Side-chain substitutions in a nanobody designed against ComK regulator YlbF/YmcA

The target is the control of competence regulator ComK (YlbF/YmcA-like) from Bacillota, possibly a single domain of it.

Target sequence: MGLFSKKKKEKIDFDAVFKEQYKSINQLMMQANDELDFVIKESLLKVVVEKYDELLMLIDQGAQFDKAHFQSLKESAVHQLESVHQINQDC

Starting nanobody, numbered sequentially along the chain: QVQLQESGGGLVQAGGSLRLSCAASGSNLSRYGMGWYRQAPGKQREFVAISLGSILLYAGSVKGRFTISRDNAKNTVYLQMNSLEPEDTAVYYCNVSRGGDEYWGQGTQVTVSA

Predicted starting complex, target first:
Amino acid sequence: MGLFSKKKKEKIDFDAVFKEQYKSINQLMMQANDELDFVIKESLLKVVVEKYDELLMLIDQGAQFDKAHFQSLKESAVHQLESVHQINQDC
Amino acid sequence: QVQLQESGGGLVQAGGSLRLSCAASGSNLSRYGMGWYRQAPGKQREFVAISLGSILLYAGSVKGRFTISRDNAKNTVYLQMNSLEPEDTAVYYCNVSRGGDEYWGQGTQVTVSA
Repeated sequence: MGLFSKKKKEKIDFDAVFKEQYKSINQLMMQANDELDFVIKESLLKVVVEKYDELLMLIDQGAQFDKAHFQSLKESAVHQLESVHQINQDC
Repeated sequence: QVQLQESGGGLVQAGGSLRLSCAASGSNLSRYGMGWYRQAPGKQREFVAISLGSILLYAGSVKGRFTISRDNAKNTVYLQMNSLEPEDTAVYYCNVSRGGDEYWGQGTQVTVSA
């Protein structure tokens, strides 16, 4: 049994939080990609974009992931959201 | 460029509550992390809580007792501190951060008497 308790409460494991957030994003993207109701699809994509913003904030706070890469992924989701939004406005 | 103004500190008996506020000057700080650190006499400054959008993170020593919230329309972050203990005595600092931008308040004293 180790002599030292890992009782360091001042350090957040931002990588773990990042990984859970990204998993949630991917699950929502799968749902959005399968969604046939474009109003529901738009709502799902709005949540995805919000979660990407939070993901980038995690990198800013210390999660060790490539910010430029995930910024590009967010931009792709934003473009999908804009396309679906336009379809809903034209209907 | 961002100025922070903390309030709500003071003296309280053990078991009591306080609510700290930190108002930030500027526009559209919604993408900034806003949070709280504290420093007791003779100790290093330690993390208390942070809000990253809807993600709320707490130090283990305060989880379940402290609640962070924010009002993006007012650029204000709050720390509700319940079940206060003498060990919570410290200067509490507001922190606003995004990437290389980091801002600190002047601090507000919280003193918890036995």

Nothing here was measured experimentally: all structures and binding effects are computational predictions.

The first variant of the nanobody, Gly33→Leu + Ser54→Ala, is predicted to stabilize the complex. In CDR1, Gly33 only grazes target Met57 and Gln61, whereas leucine packs against target Phe14 and Gln61. In CDR2, Ala54 gives up the serine's side-chain hydrogen bond to target Glu54 but keeps the backbone one. The binder also shifts, bringing its Arg31 onto target Met57 and its Tyr37 onto target Lys9, while its Leu52 and Leu57 each lose a contact. New nonpolar packing is a plausible source of the gain, although the two substitutions are not separated here. Both enter the running best.

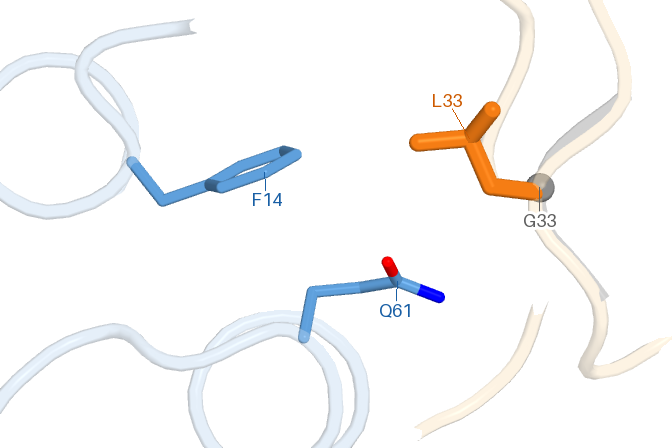
Gly33→Leu near target Phe14 and Gln61, with the old binder laid onto the new pose; the old side chain is gray, the new one orange and target residues blue. Each close-up shows one of several predicted models, with close polar atoms joined by dashes; only those that persist from model to model count as bonds in the text.

Gly53→Lys, in CDR2, is predicted to be strongly deleterious. The glycine hardly reaches target Glu54. Lysine lies against Glu54 and Met57 but forms no salt bridge, and two distant binder contacts disappear: the salt bridge from Arg98 to target Asp60 and the packing of Trp104 on target Lys9. Making room for a side chain here may disturb the fit elsewhere.

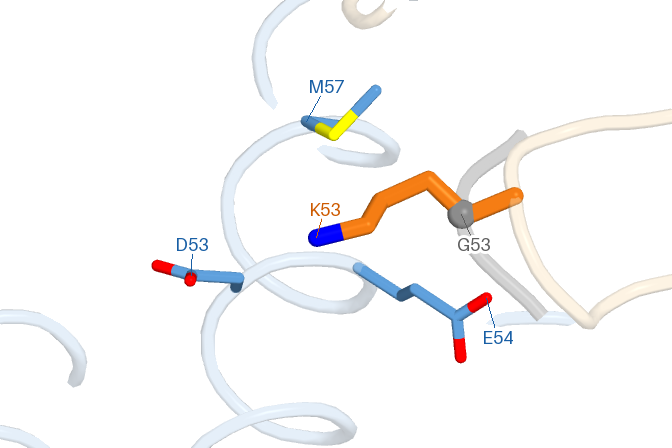
Gly53→Lys, with target Asp53, Glu54 and Met57.

With Leu57→Tyr + Glu102→Asn, the nanobody is expected to be a much weaker binder. In the running best, its Leu57 in CDR2 rests on target Val17, and its Glu102 in CDR3 forms a salt bridge with target Lys9. The variant cannot be placed reliably on the target, so its contacts are unknown. The bulkier ring, the lost charge or both could be responsible.

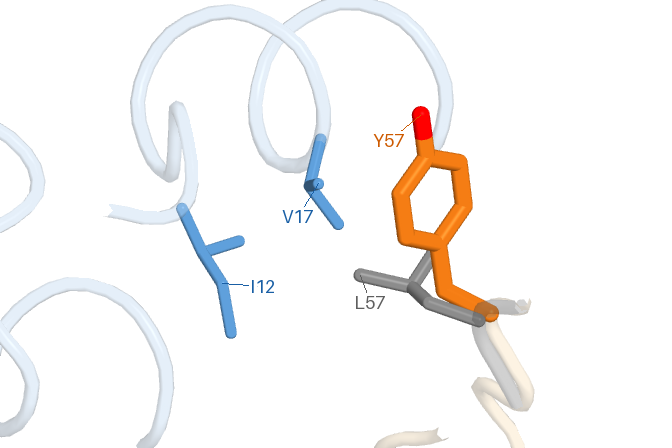
Leu57→Tyr near target Ile12 and Val17, with the variant laid onto the earlier design's pose.

The predicted effect of Leu52→Ile is negative. This CDR2 leucine packs against target Met57 and Leu58, while isoleucine retains only Met57. Nearby, binder Arg31, Leu33 and Ile55 lose their packing on target Met57, Phe14 and Leu58, respectively. The two side chains are isomers, so the result points to shape: branching closer to the backbone seems to loosen the whole nonpolar cluster.

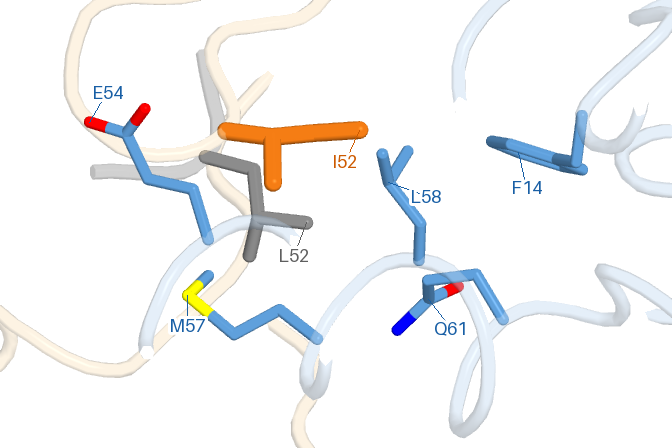
Leu52→Ile, with target Phe14, Glu54, Met57, Leu58 and Gln61.

Arg31→Lys + Leu57→Met is predicted to destabilize the complex greatly. Binder Arg31, in CDR1, both pairs with target Asp53 and packs on target Met57, while binder Leu57 touches target Val17. The replacements preserve charge and nonpolar character, yet no dependable binding geometry emerges. Lysine lacks arginine's broad, flat guanidinium group and methionine is more flexible than leucine, but neither difference can be singled out.

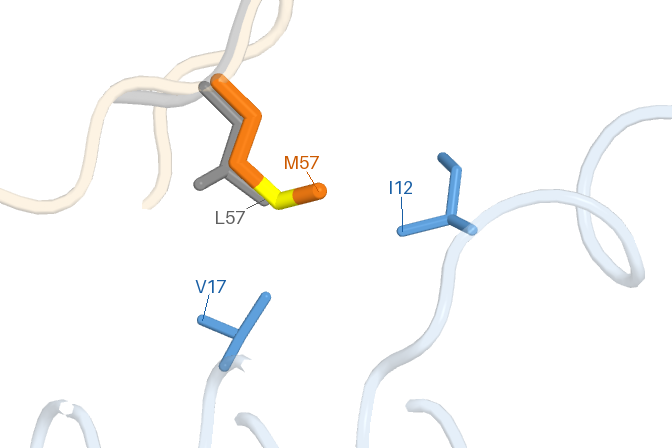
Leu57→Met, with target Ile12 and Val17.

For Ile50→Phe + Gly53→Tyr, both in CDR2, the predicted effect is strongly negative. Beforehand, Ile50 packs on target Ile12 and Gly53 sits at the edge of contact with target Glu54. With two aromatic rings added, the binder's position becomes uncertain. The earlier lysine result casts suspicion on position 53, and this pair says little about phenylalanine by itself.

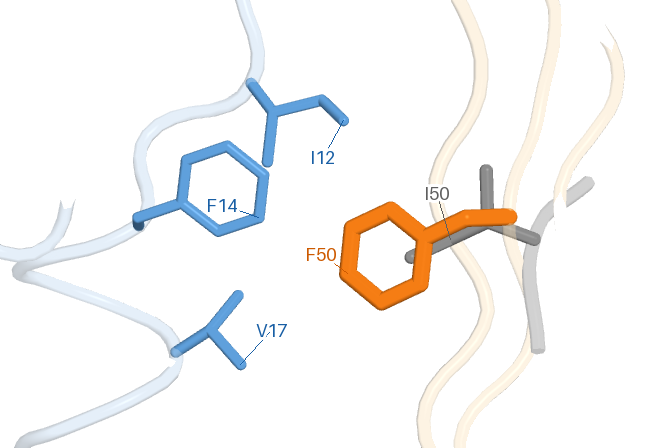
Ile50→Phe, with target Ile12, Phe14 and Val17.

Leu33→Tyr + Asn95→Ser is predicted to be very harmful. It replaces the leucine that packs on target Phe14 and Gln61, along with a CDR3 asparagine that only brushes target Lys9. The model offers no trustworthy arrangement for the variant. Tyrosine may be too large for the space that leucine fills, though a contribution from the serine cannot be excluded.

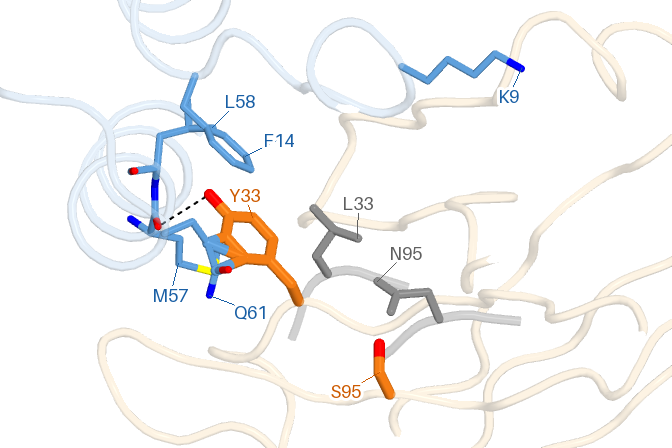
Leu33→Tyr + Asn95→Ser, with target Lys9, Phe14, Met57, Leu58 and Gln61.

Leu33→Thr is expected to give a weaker binder. Threonine loses the packing on target Phe14 and Gln61 and, like the original glycine, makes only glancing contact with Met57 and Gln61. The nanobody shifts: its Arg31 leaves target Met57 and again approaches the like-charged target Lys74, and its Tyr37 leaves target Lys9. New contacts from binder Ile50 and Leu57 evidently do not compensate. Because Ala54 is still present, the comparison suggests that Leu33 itself helps to set the orientation of the running best.

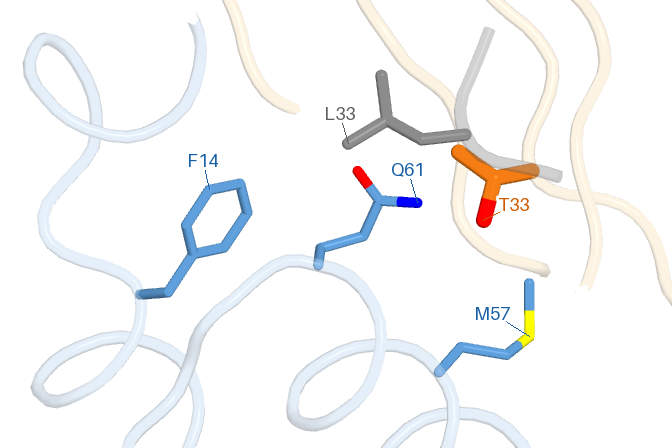
Leu33→Thr, with target Phe14, Met57 and Gln61.

In CDR3, Gly99→Ser is predicted to be deleterious. Glycine lies just within reach of target Asp60 and Gln61, and the serine variant gains a hydrogen bond between its backbone and that of Asp60. The contacts do not explain the loss, and they show that an added hydrogen bond is no guarantee of improvement.

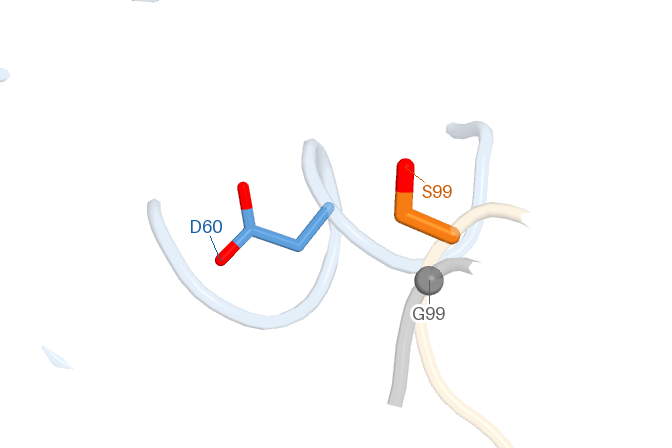
Gly99→Ser, with target Asp60.

A large destabilization of the complex is predicted for Arg31→Ser + Gly99→Gln. Serine cannot replace the arginine's salt bridge to target Asp53 and scarcely meets target Met57. Gln99 packs on target Asp60 and makes a backbone hydrogen bond with it, but the salt bridges from binder Arg98 to Asp60 and from binder Glu102 to target Lys9 are lost. Weakened charge pairing across the interface is a likely cause, with each substitution's share unresolved.

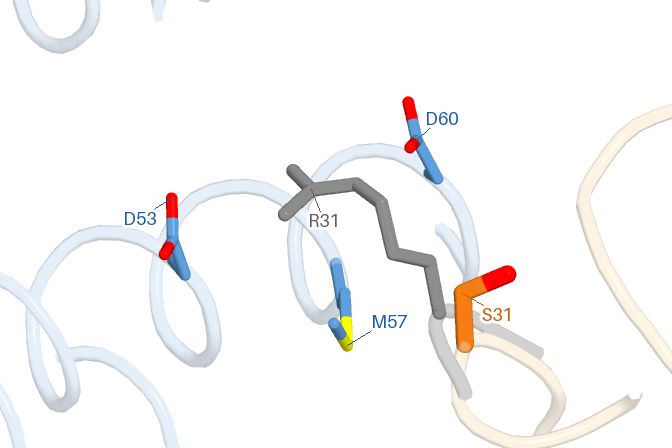
Arg31→Ser, with target Asp53, Met57 and Asp60.

Ile55→Asn is predicted to be highly deleterious. This CDR2 isoleucine packs against target Gln21, Glu54 and Leu58, and with asparagine in its place the complex has no well-defined predicted geometry. Two of those partners are polar, but their side chains also offer nonpolar carbon surface. An amide of similar size probably cannot cover that surface, or Leu58, as isoleucine does.

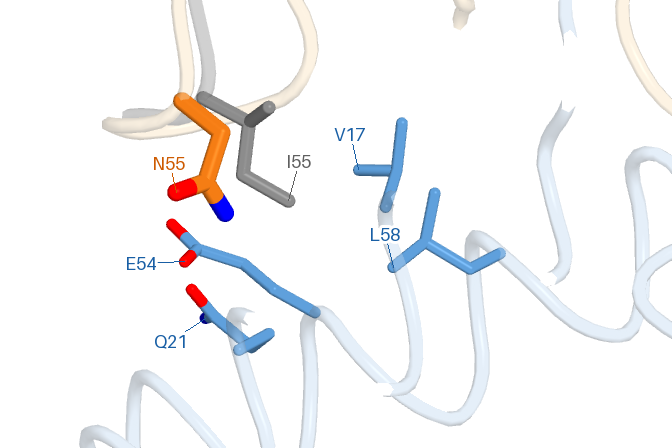
Ile55→Asn near target Val17, Gln21, Glu54 and Leu58, with the variant laid onto the earlier design's pose.

Gly53→Ser is predicted to be harmful, though less so than lysine at the same position. Where glycine makes almost no contact, serine hydrogen-bonds to target Glu54 and packs on Glu54 and Met57. These apparent gains do not account for the outcome. The loop may need a backbone conformation that glycine adopts most easily, or there may be too little room for even a small side chain.

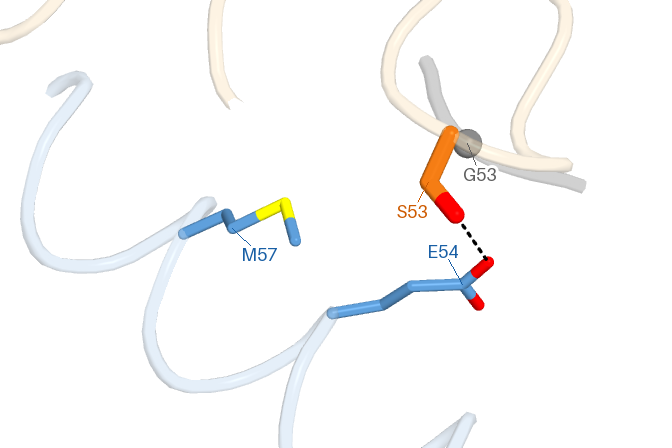
Gly53→Ser, with target Glu54 and Met57.

On its own, Ile50→Phe is predicted to be beneficial. The ring keeps the isoleucine's contact with target Ile12 and extends to target Phe14, a natural partner for an aromatic group. Binder Leu57 loses touch with target Val17, but framework Arg45 now packs on target Lys9 and forms a backbone hydrogen bond with target Glu10. Fuller coverage of the nonpolar patch probably helps, and the result implicates Tyr53 in the earlier double variant. Phe50 joins the running best.

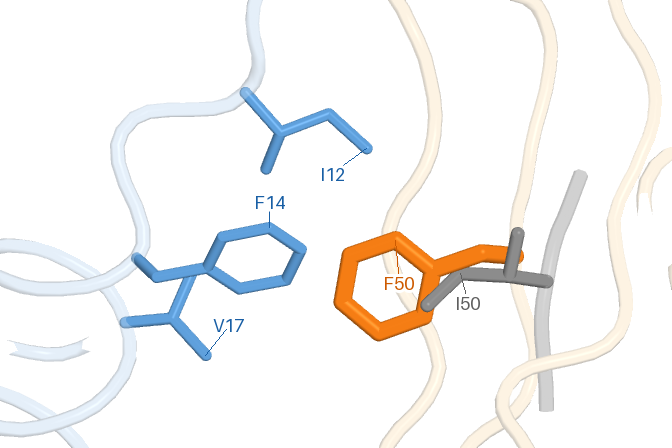
Ile50→Phe, with target Ile12, Phe14 and Val17.

The variant Gly53→Glu + Ala54→Ser is expected to be a far weaker binder. In the running best, Gly53 skims target Glu54 and the backbone of Ala54 hydrogen-bonds to it; after the change, no reliable placement is found. Serine was compatible with a bound pose in the starting design, so the glutamate is the likelier culprit. It adds bulk where other side chains have been unfavorable and brings negative charge toward an acidic residue.

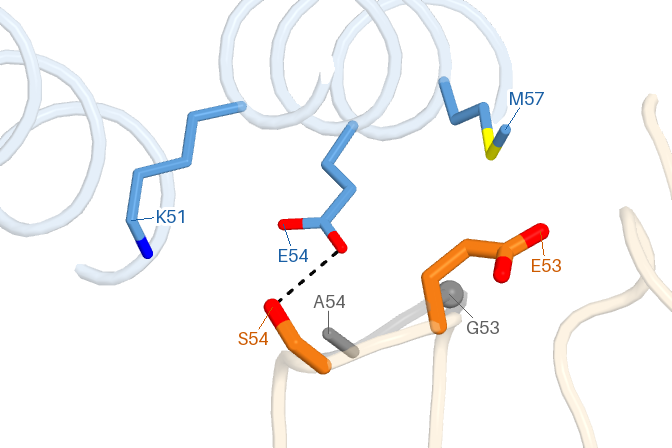
Gly53→Glu + Ala54→Ser, with target Lys51, Glu54 and Met57.

Asn95→Glu + Gly99→Phe, both in CDR3, is predicted to be helpful. Glutamate turns a marginal contact with target Lys9 into a salt bridge, alongside the one from binder Glu102. Phe99 retains the backbone hydrogen bond to target Asp60, which glycine also makes in the current running best, and adds packing on that residue, as does the neighboring binder Arg98. Either the charge pair or the packing could explain the gain, and both substitutions are carried forward.

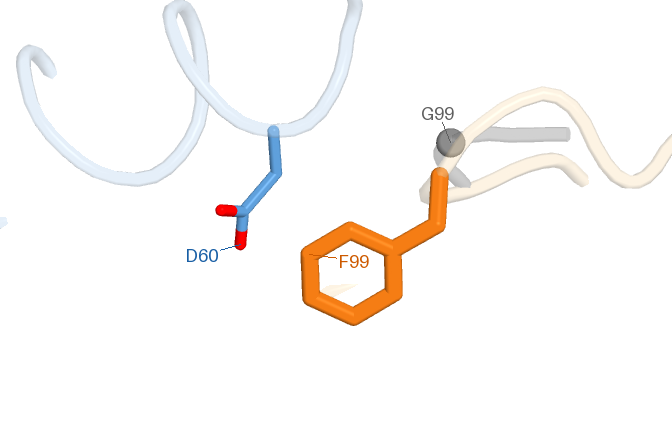
Gly99→Phe, with target Asp60.

Gly53→Asn + Glu102→Asp is predicted to destabilize the complex markedly. Asparagine hydrogen-bonds to and packs on target Glu54, which glycine scarcely contacts, while binder Arg98 loses its packing on target Asp60. Asp102 preserves the salt bridge to target Lys9. The pattern at position 53 makes asparagine the main suspect, although the shorter acid may also carry a cost.

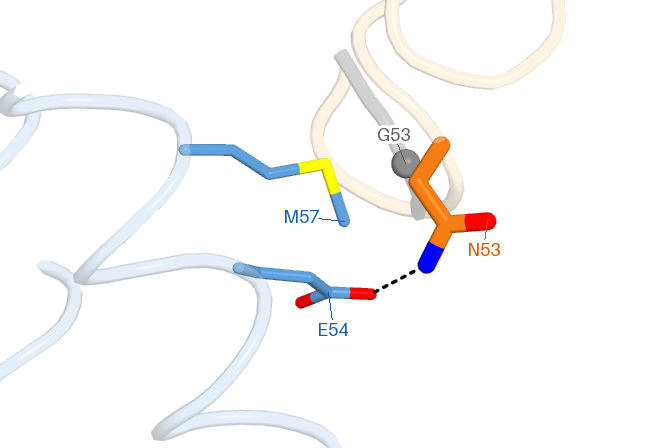
Gly53→Asn, with target Glu54 and Met57.

The predicted effect of Ile55→Asp is severely negative. The isoleucine that packs on target Gln21, Glu54 and Leu58 is removed, and the variant's position on the target cannot be established. Repulsion from Glu54 is possible, but neutral asparagine also fares very poorly here, so loss of nonpolar packing is the simpler explanation for both.

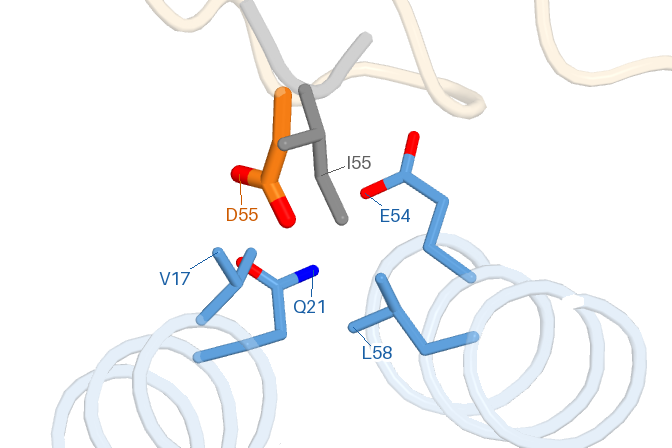
Ile55→Asp near target Val17, Gln21, Glu54 and Leu58, with the variant laid onto the earlier design's pose.

The best design overall carries Gly33→Leu + Ile50→Phe + Ser54→Ala + Asn95→Glu + Gly99→Phe. It is expected to be a much stronger binder than the starting nanobody, and its interface is modelled with confidence.

Final sequence: QVQLQESGGGLVQAGGSLRLSCAASGSNLSRYLMGWYRQAPGKQREFVAFSLGAILLYAGSVKGRFTISRDNAKNTVYLQMNSLEPEDTAVYYCEVSRFGDEYWGQGTQVTVSA

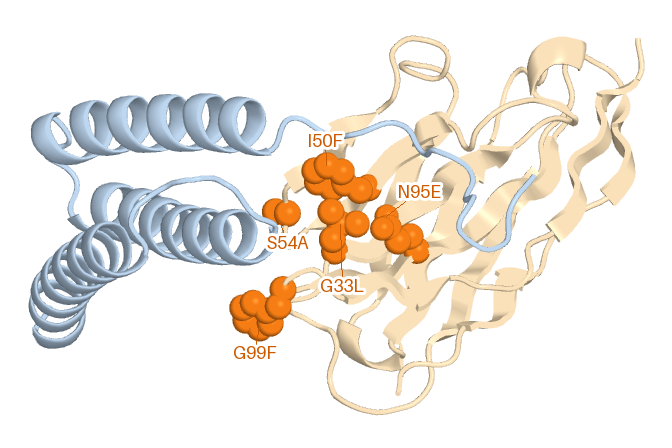
The whole final complex, with the target pale blue, the binder pale orange and side chains that differ from the start as orange spheres.

Against this target, the predictions favor closely fitted nonpolar side chains over target Ile12, Phe14, Met57 and Leu58. In the binder these are leucine at 33, phenylalanine at 50, leucine rather than isoleucine at 52, and isoleucine at 55. Glycine is preferred at 53, next to an Ala54 whose backbone bonds to target Glu54.

Around this patch, the predictions favor complementary charges. Binder Arg31 pairs with target Asp53 and binder Arg98 with target Asp60, while binder Glu95 and Glu102 both engage target Lys9. Binder Phe99 packs on target Asp60 and binder Ser97 hydrogen-bonds to target Gln61. Framework Tyr37, Arg45, Phe47 and Trp104 meet the target loop from Lys8 to Ile12. Support for Glu95 and Phe99 is joint, and binder Arg31, Leu57 and Glu102 were changed only in combinations, so their individual requirements are less certain.

The changes to avoid, by these predictions, are a side chain at binder position 53, a polar or acidic residue at 55, a short polar residue at 33 and serine at 99. An extra hydrogen bond is a poor guide on its own, whereas the favored variants all add packing while keeping the salt bridges in place.